# Reading a minibinder's interface with pullulanase

The starting design is an 86-residue minibinder that lays its long first helix across strands and loops of a pullulanase from Alteromonadaceae.

Target sequence: MKLRAFLATCLTTTLLLAGCASQPTQVPEEDRSEYLYLRGSFTWFDAEDDYKVEKVAGQLYKTTVELVADGQAYEFKFADESWSRGRNCGYANKNQDEVVEIGNKVKANCGAKFEFFRFTPKESGKYDFFIDYGQSEQSPSIWISAYQPDLIDKVVDPIKNNMPDL

Starting design: GESEAERRLRDHLEARAMQRRARDALVALMALRDEKERGDLGNREERRRIKEEAKRTLEYLRDYRRRKGSKKPPPLADIVALYNSL

The two are predicted to dock like this:
């Protein structure tokens, strides 16, 4: 009799702790792949389905874009279809964040109206455009990396060059 | 005549110029929408100039697509919607 009462008390305490521990995980984490697009020169600034971001992990998202290196900057933002406040992410600081260079992270301002990022690729090819909300939902990090195809694609892709076929 | 490679380069550079015009038209029309929403639309001549430039951008895009035989819907959906609303 006393042993059963003791076990029942421990089970009750355990249930309370388990309930408290599970509450923080029931709030849905926002999934920005549901609404966020890479919008820029290469989409004519429209929200195109092929340029909807995909979730990489956690709050990191990407879109892959093929660019021609023509010496001119491509301009872009991450935004929803309606350019909604909070979902319209341009550069945070013009002097620090407008120009994106490979190997550098910059900061976005997701209340931006007109602050387009600029990227000038040095070589034609595919690029991954990243946005990461992991440190800040209001000022996520932006960067661009050259796309790294597998070894087979690298061997075949040398016939794709930065110039029109001559 | 023009080689195929030269034509592709010209076509690419034309598209890039049109993309810049599209960006400028979009930004200018968004600024007009924000002014209208605030009730602060005071410069009739500037509004007309902005809408005229957006119209030229849409005409260039329509001609570009016709020449290229594009089957995709027109890009610039936002510019069209903003132009028609202002």
């Amino acid at each position: 009799m006393k042993l059963r009462a003791f076990l029942a008390t421990c089970l009750t305490t355990t249930l309370l702790l388990a309930g408290c521990a599970s509450q923080p995980t029931q709030v849905p984490e926002e999934d920005r792949s549901e609404y966020l697009y890479l919008r820029g020169s290469f989409t004519w600034f429209d929200a195109e389905d092929d340029y909807k971001v995909e979730k990489v992990a956690g709050q990191l998202y990407k879109t892959t874009v093929e660019l021609v290196a023509d010496g001119q900057a491509y301009e872009f933002k991450f935004a929803d279809e309606s350019w909604s406040r909070g979902r319209n992410c341009g550069y945070a600081n013009k002097n620090q964040d407008e120009v994106v260079e490979i190997g550098n992270k910059v900061k976005a301002n997701c209340g931006a109206k007109f602050e387009f990022f600029r990227f000038t690729p040095k070589e034609s090819g595919k690029y991954d455009f990243f946005i990461d909300y992991g440190q800040s939902e209001q000022s996520p990090s932006i960067w661009i990396s050259a796309y790294q195809p597998d070894l087979i694609d690298k061997v075949v892709d040398p016939i794709k060059n930065n110039m029109p076929d001559l | 005549g023009e080689s195929e490679a030269e034509r592709r380069l010209r076509d690419h550079l034309e598209a890039r110029a049109m993309q810049r015009r599209a960006r400028d038209a979009l930004v200018a029309l968004m600024a007009l929408r924000d002014e209208k929403e605030r009730g602060d639309l005071g410069n009739r001549e500037e509004r007309r100039r902005i809408k005229e430039e957006a119209k030229r951008t849409l005409e260039y895009l329509r001609d570009y697509r016709r020449r290229k035989g594009s089957k995709k819907p027109p890009p610039l959906a936002d510019i069209v919607a903003l132009y028609n609303s202002l």

On that helix, His12 and Arg16 meet target Asp70, Met18 and Gln19 rest against target Trp44, and Arg23, Leu26, Val27 and Met30 cover the target's aromatic Phe45, Trp83, Phe114 and Phe116. A binder loop and helix 3 add contacts around target Trp44 and Arg39.

All structures and binding effects here are computed, not measured, and may be mistaken. Each design is compared with the reference, the best design so far.

## Design 1: H12Y

Binder His12, in helix 1, lies against target Val68 and hydrogen-bonds to Asp70. Would swapping in tyrosine improve on the reference?

Result: No, the prediction is a lateral move. Tyrosine keeps those contacts, reaches target Met163 and hydrogen-bonds to target Tyr74, without evident benefit.

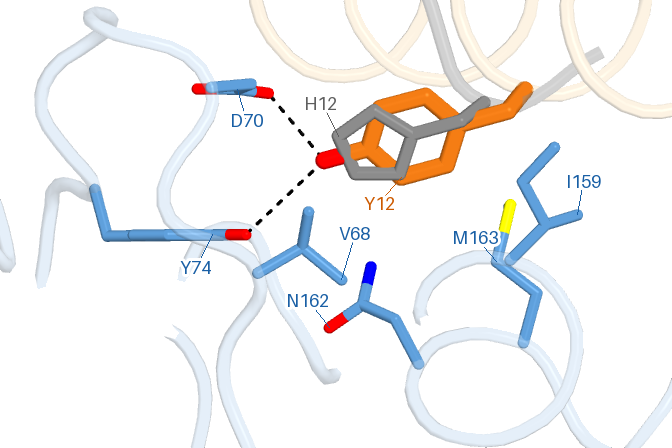
H12Y near target Val68, Asp70, Tyr74 and Met163, with the old side chain gray, the new one orange and target residues blue. In every panel, a dashed line is a polar contact in that particular model; some don't hold up in repeat predictions, and the text doesn't count them.

## Design 2: A77T

Binder Ala77, in helix 3, grazes target Asp46. Is threonine positive, negative or null for affinity?

Result: Null, by prediction. Thr77 hydrogen-bonds to target Asp46 through its backbone, which needs no particular side chain.

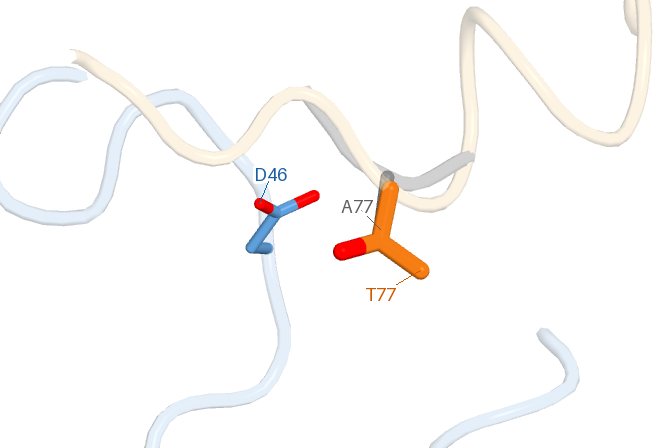
A77T beside target Asp46.

## Design 3: H12R

Binder His12, next to target Val68 and Asp70, now becomes arginine. Which way, if any, does binding move?

Result: Upward, with binding predicted to improve. Arg12 stays against target Val68 and forms a salt bridge with Asp70, so a full positive charge probably suits this acidic spot. Contacts also shift nearby: binder Arg16 loses its own bridge, binder Leu13 and Arg16 settle against target Gln72, and binder Arg20 releases it. H12R joins the reference.

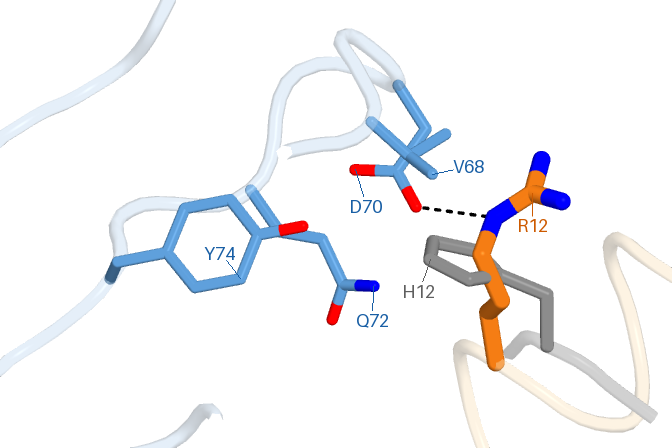
H12R among target Val68, Asp70, Gln72 and Tyr74.

## Design 4: P74E

Binder Pro74 sits in the loop before helix 3, with no lasting target contact. Can you order the glutamate variant without expecting to lose binding?

Result: Yes, binding is expected to improve. Glu74 only brushes target Asp46, but binder Arg65 now meets target Trp44, binder Pro75 leaves it, and the backbone of binder Leu76 hydrogen-bonds to target Asp46. Removing a rigid proline may let the loop settle differently. P74E is carried forward.

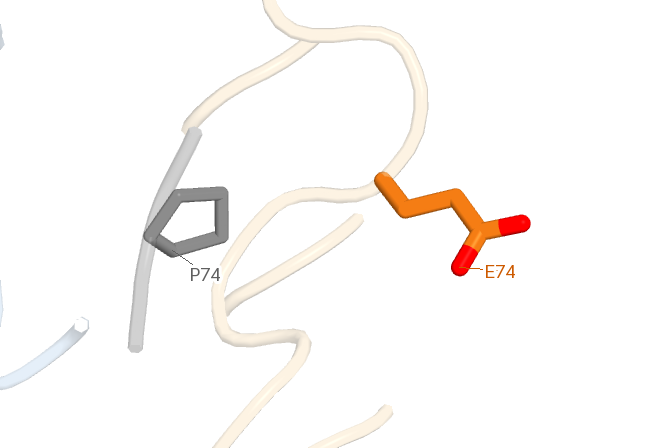
P74E, with the old binder laid onto the new pose and no target residue close enough to draw.

## Design 5: R65L

Binder Arg65, in helix 2, leans on target Trp44. How would you characterise the effect of leucine here?

Result: Neutral, with predicted binding unaltered. Leucine covers the same ring, suggesting that this contact relies on arginine's hydrocarbon stem more than its charge.

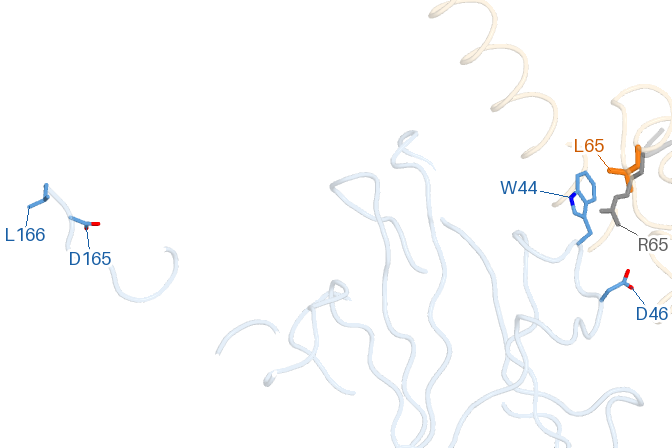
R65L near target Trp44, Asp46, Asp165 and Leu166.

## Design 6: M18R

Binder Met18 touches target Trp44 from helix 1. True or false: an arginine variant binds less tightly than the reference?

Result: False; modelled binding is roughly equal. Arg18 also lies against the tryptophan, where either long, flexible side chain seems to serve.

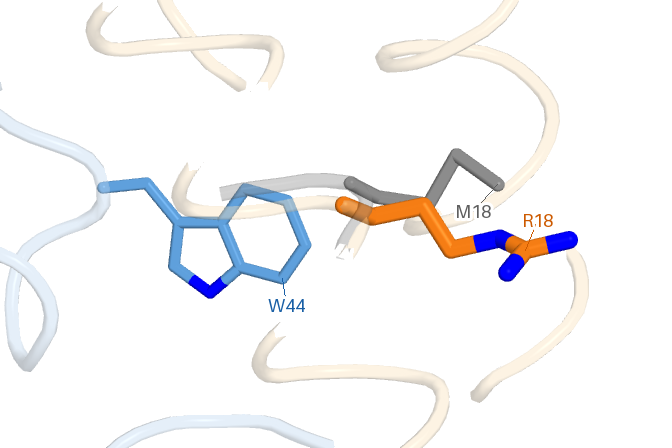
M18R beside target Trp44.

## Design 7: R65P

Binder Arg65, resting on target Trp44, becomes proline. Would this variant be a step up from the reference?

Result: No, a large setback is predicted. Pro65 has no stable contact with the target. Since leucine is tolerated, lost charge is an unlikely cause. More plausibly, proline gives up the tryptophan contact and, lacking a backbone amide hydrogen, disturbs helix 2.

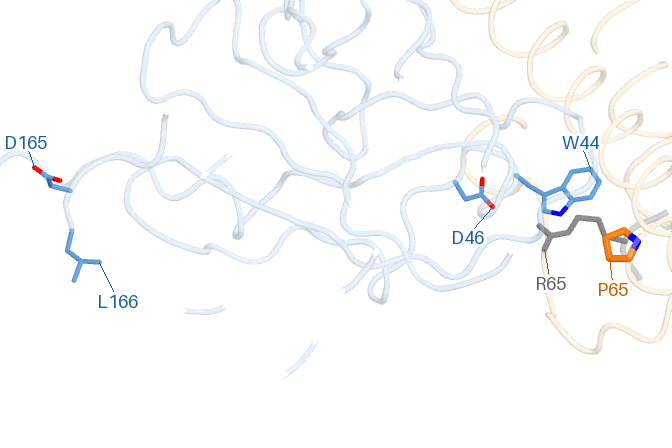
R65P near target Trp44, Asp46, Asp165 and Leu166.

## Design 8: K72E

Lys72, in the binder's loop, forms salt bridges with target Asp46 and Glu48. Would you rate glutamate as positive, negative or null?

Result: Strongly negative for predicted affinity. Both bridges vanish, and Glu72 is probably repelled by the two acids. Distant contacts go too, including binder Leu26 against target Phe45.

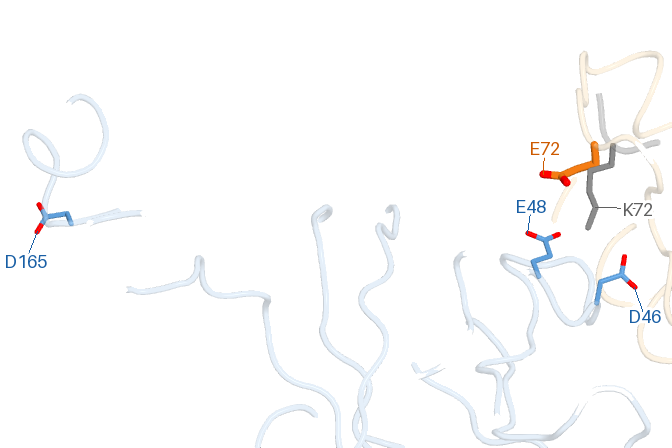
K72E with target Asp46, Glu48 and Asp165.

## Design 9: R12Y

Binder Arg12 touches target Val68 and pairs with Asp70. In which direction, if any, does tyrosine take binding?

Result: Downward, as computed binding deteriorates. Tyr12 hydrogen-bonds to target Asp70 and Tyr74 but cannot form a salt bridge, and binder Leu13 and Arg16 no longer lie against target Gln72. Tyrosine earlier only matched histidine, so charge is arginine's likely advantage.

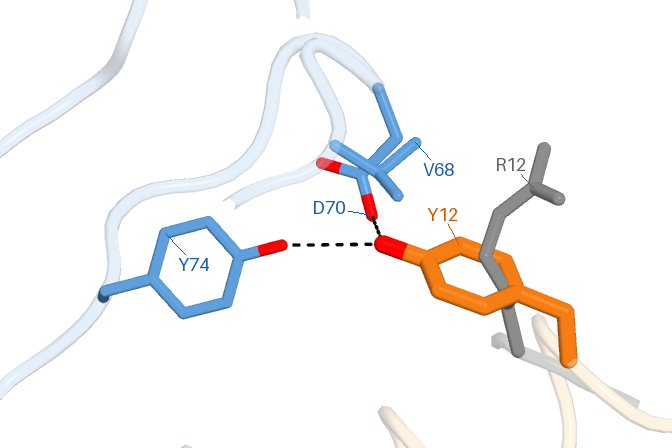
R12Y among target Val68, Asp70 and Tyr74.

## Design 10: A15K

Binder Ala15, in helix 1, just reaches target Trp44 and Leu166. Can you put lysine here without sacrificing binding?

Result: Yes, binding is expected to hold steady. Lys15 makes fuller contact with target Trp44, which may already be well covered by other binder residues.

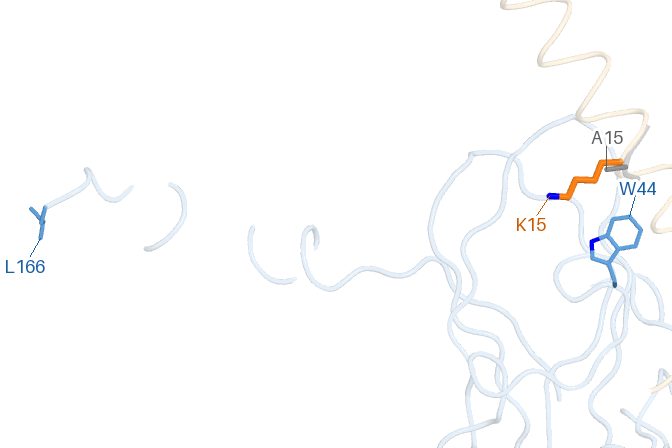
A15K near target Trp44 and Leu166.

## Design 11: I79S

Binder Ile79, in helix 3, makes glancing contact with target Trp44, Phe45 and Asp46. What effect does serine have?

Result: A favourable one, as predicted binding improves. Ser79 merely skims target Asp46. Elsewhere, binder Arg12 gains packing against target Asp70 and binder Arg20 bonds to target Gln72, while binder Arg23 loses packing against target Glu75. These contacts do not clearly explain the gain. I79S enters the reference.

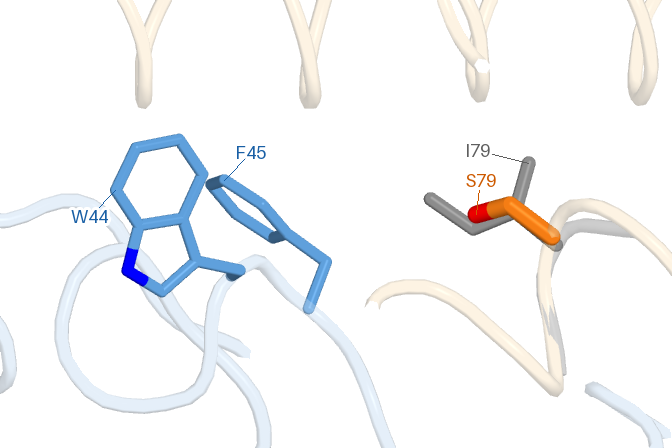
I79S near target Trp44 and Phe45.

## Design 12: D78S

Binder Asp78, in helix 3, forms a salt bridge with target Arg39 but sits near the target's acidic Asp46 and Glu81. True or false: serine here weakens binding?

Result: False; the two are predicted to bind about equally. Ser78 hydrogen-bonds to target Arg39, Trp83 and the backbone of Glu81. Those bonds and reduced repulsion may offset the lost bridge.

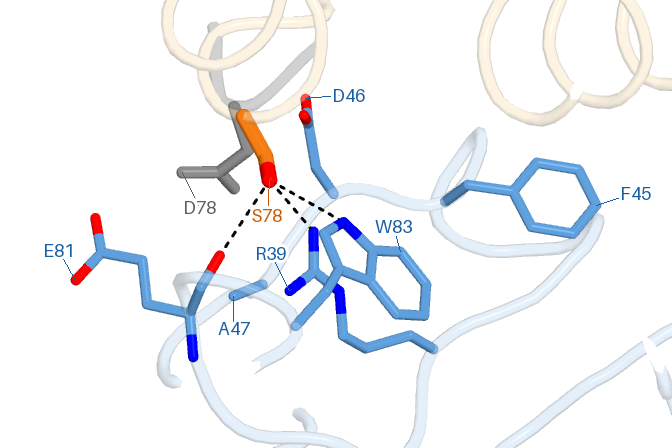
D78S among target Arg39, Asp46, Glu81 and Trp83.

## Design 13: R65L alongside I79S

Binder Arg65 still contacts target Trp44 in the reference that carries Ser79. Would leucine be an improvement in this setting?

Result: No, it is modelled as a sideways step. Leu65 again preserves the tryptophan contact, which appears to be enough.

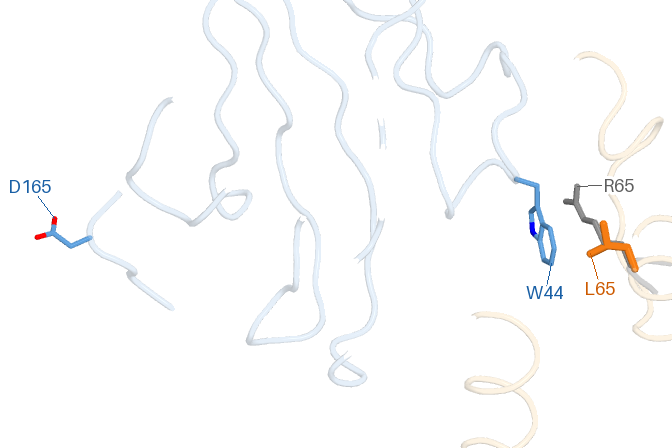
R65L near target Trp44 and Asp165.

## Design 14: R16H

In the current reference, binder Arg16 on helix 1 forms a salt bridge with target Asp70, bonds to the target backbone at Gln72 and Ala73, and lies against Gln72 and Tyr74. Does histidine rate as positive, negative or null?

Result: Most likely null for computed affinity. His16 hydrogen-bonds to target Asp70 and keeps the packing, apparently an adequate substitute.

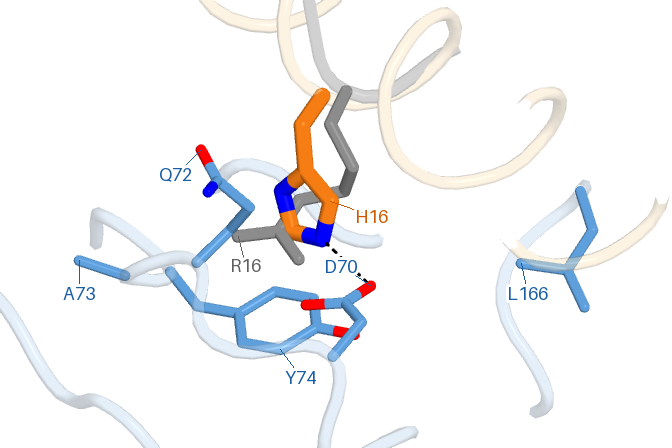
R16H among target Asp70, Gln72, Ala73 and Tyr74.

## Design 15: D34W

Binder Asp34, late in helix 1, forms a salt bridge with target Lys113. Does tryptophan move binding up, down or neither?

Result: Neither, according to the prediction. Trp34 rests against the lysine, and binder Arg38 no longer sits near that like charge, perhaps compensating for the missing bridge.

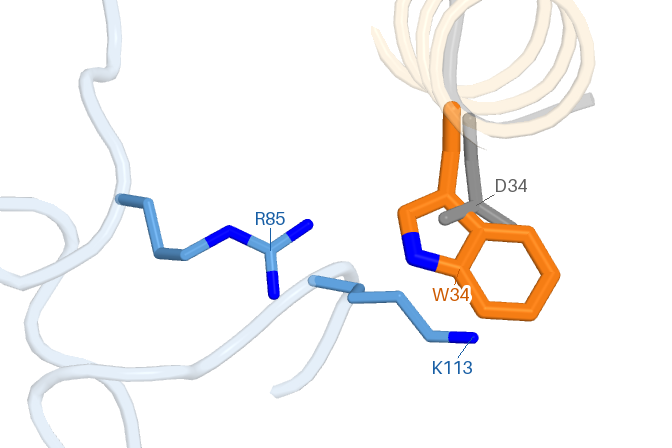
D34W near target Arg85 and Lys113.

## Design 16: R20H

Binder Arg20, in helix 1, hydrogen-bonds to target Gln72. Could you order the histidine variant and expect to keep binding?

Result: Yes, modelled binding stays level. His20 loses the bond and only grazes target Glu75. That bond comes and goes among designs, so it probably contributes little.

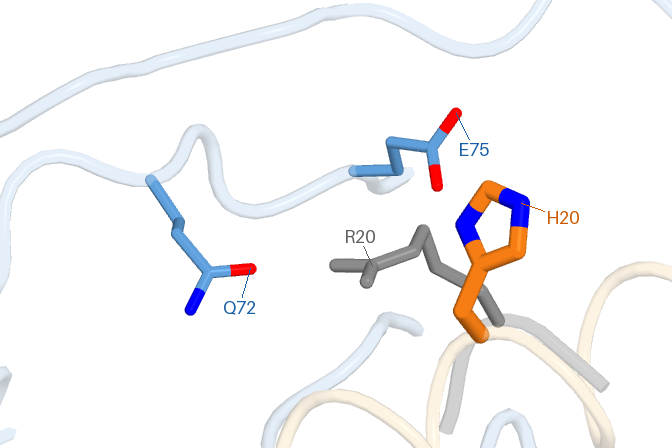
R20H with target Gln72 and Glu75.

## Design 17: M30I

Binder Met30, in helix 1, nestles against target Trp83 and Phe114. How does isoleucine affect binding?

Result: The predicted effect is neutral. Ile30 keeps only the tryptophan contact, while binder Ser70 gains a hydrogen bond to target Asp165 and some contacts around target Asp70 and Gln72 lapse. A hydrophobic side chain against target Trp83 may suffice.

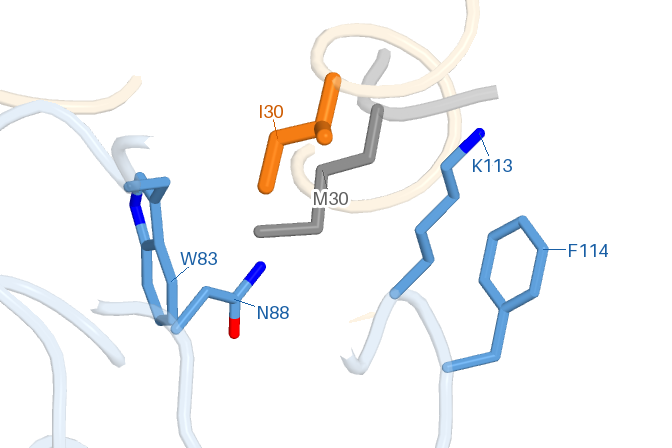
M30I among target Trp83, Asn88, Lys113 and Phe114.

## The final design and what the target wants

The best design of the series carries H12R, P74E and I79S. It is predicted to bind far better than the start, with a confidently modelled interface.

Final design: GESEAERRLRDRLEARAMQRRARDALVALMALRDEKERGDLGNREERRRIKEEAKRTLEYLRDYRRRKGSKKPEPLADSVALYNSL

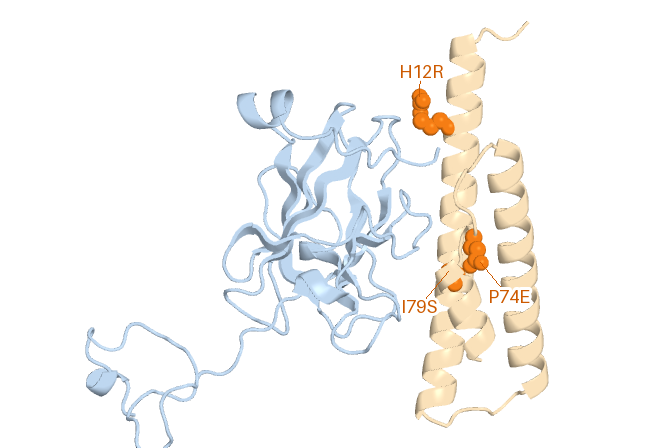
The whole final complex, with the target pale blue, the binder pale orange and side chains that differ from the start as orange spheres.

The predictions favour positive binder side chains facing the target's acids: arginine at position 12 near target Asp70, and lysine at 72 near target Glu48. In the final model, binder Arg12 lies against target Asp70 while binder Arg16 holds the salt bridge, so local charge may matter more than a fixed pairing.

Target Trp44 appears to want side chains that can lie against its ring, such as methionine or arginine at binder position 18 and arginine or leucine at 65. Binder Arg23, Leu26, Val27 and Met30 cover the neighbouring aromatic patch, although only position 30 is varied here. The predictions also prefer glutamate to proline at binder position 74 and serine to isoleucine at 79, possibly through indirect effects on fit.

Binder positions 15, 16, 20, 34, 77 and 78 accept the changes tried without predicted gain. The changes to avoid are tyrosine in place of binder Arg12 and, above all, proline at 65 or glutamate at 72.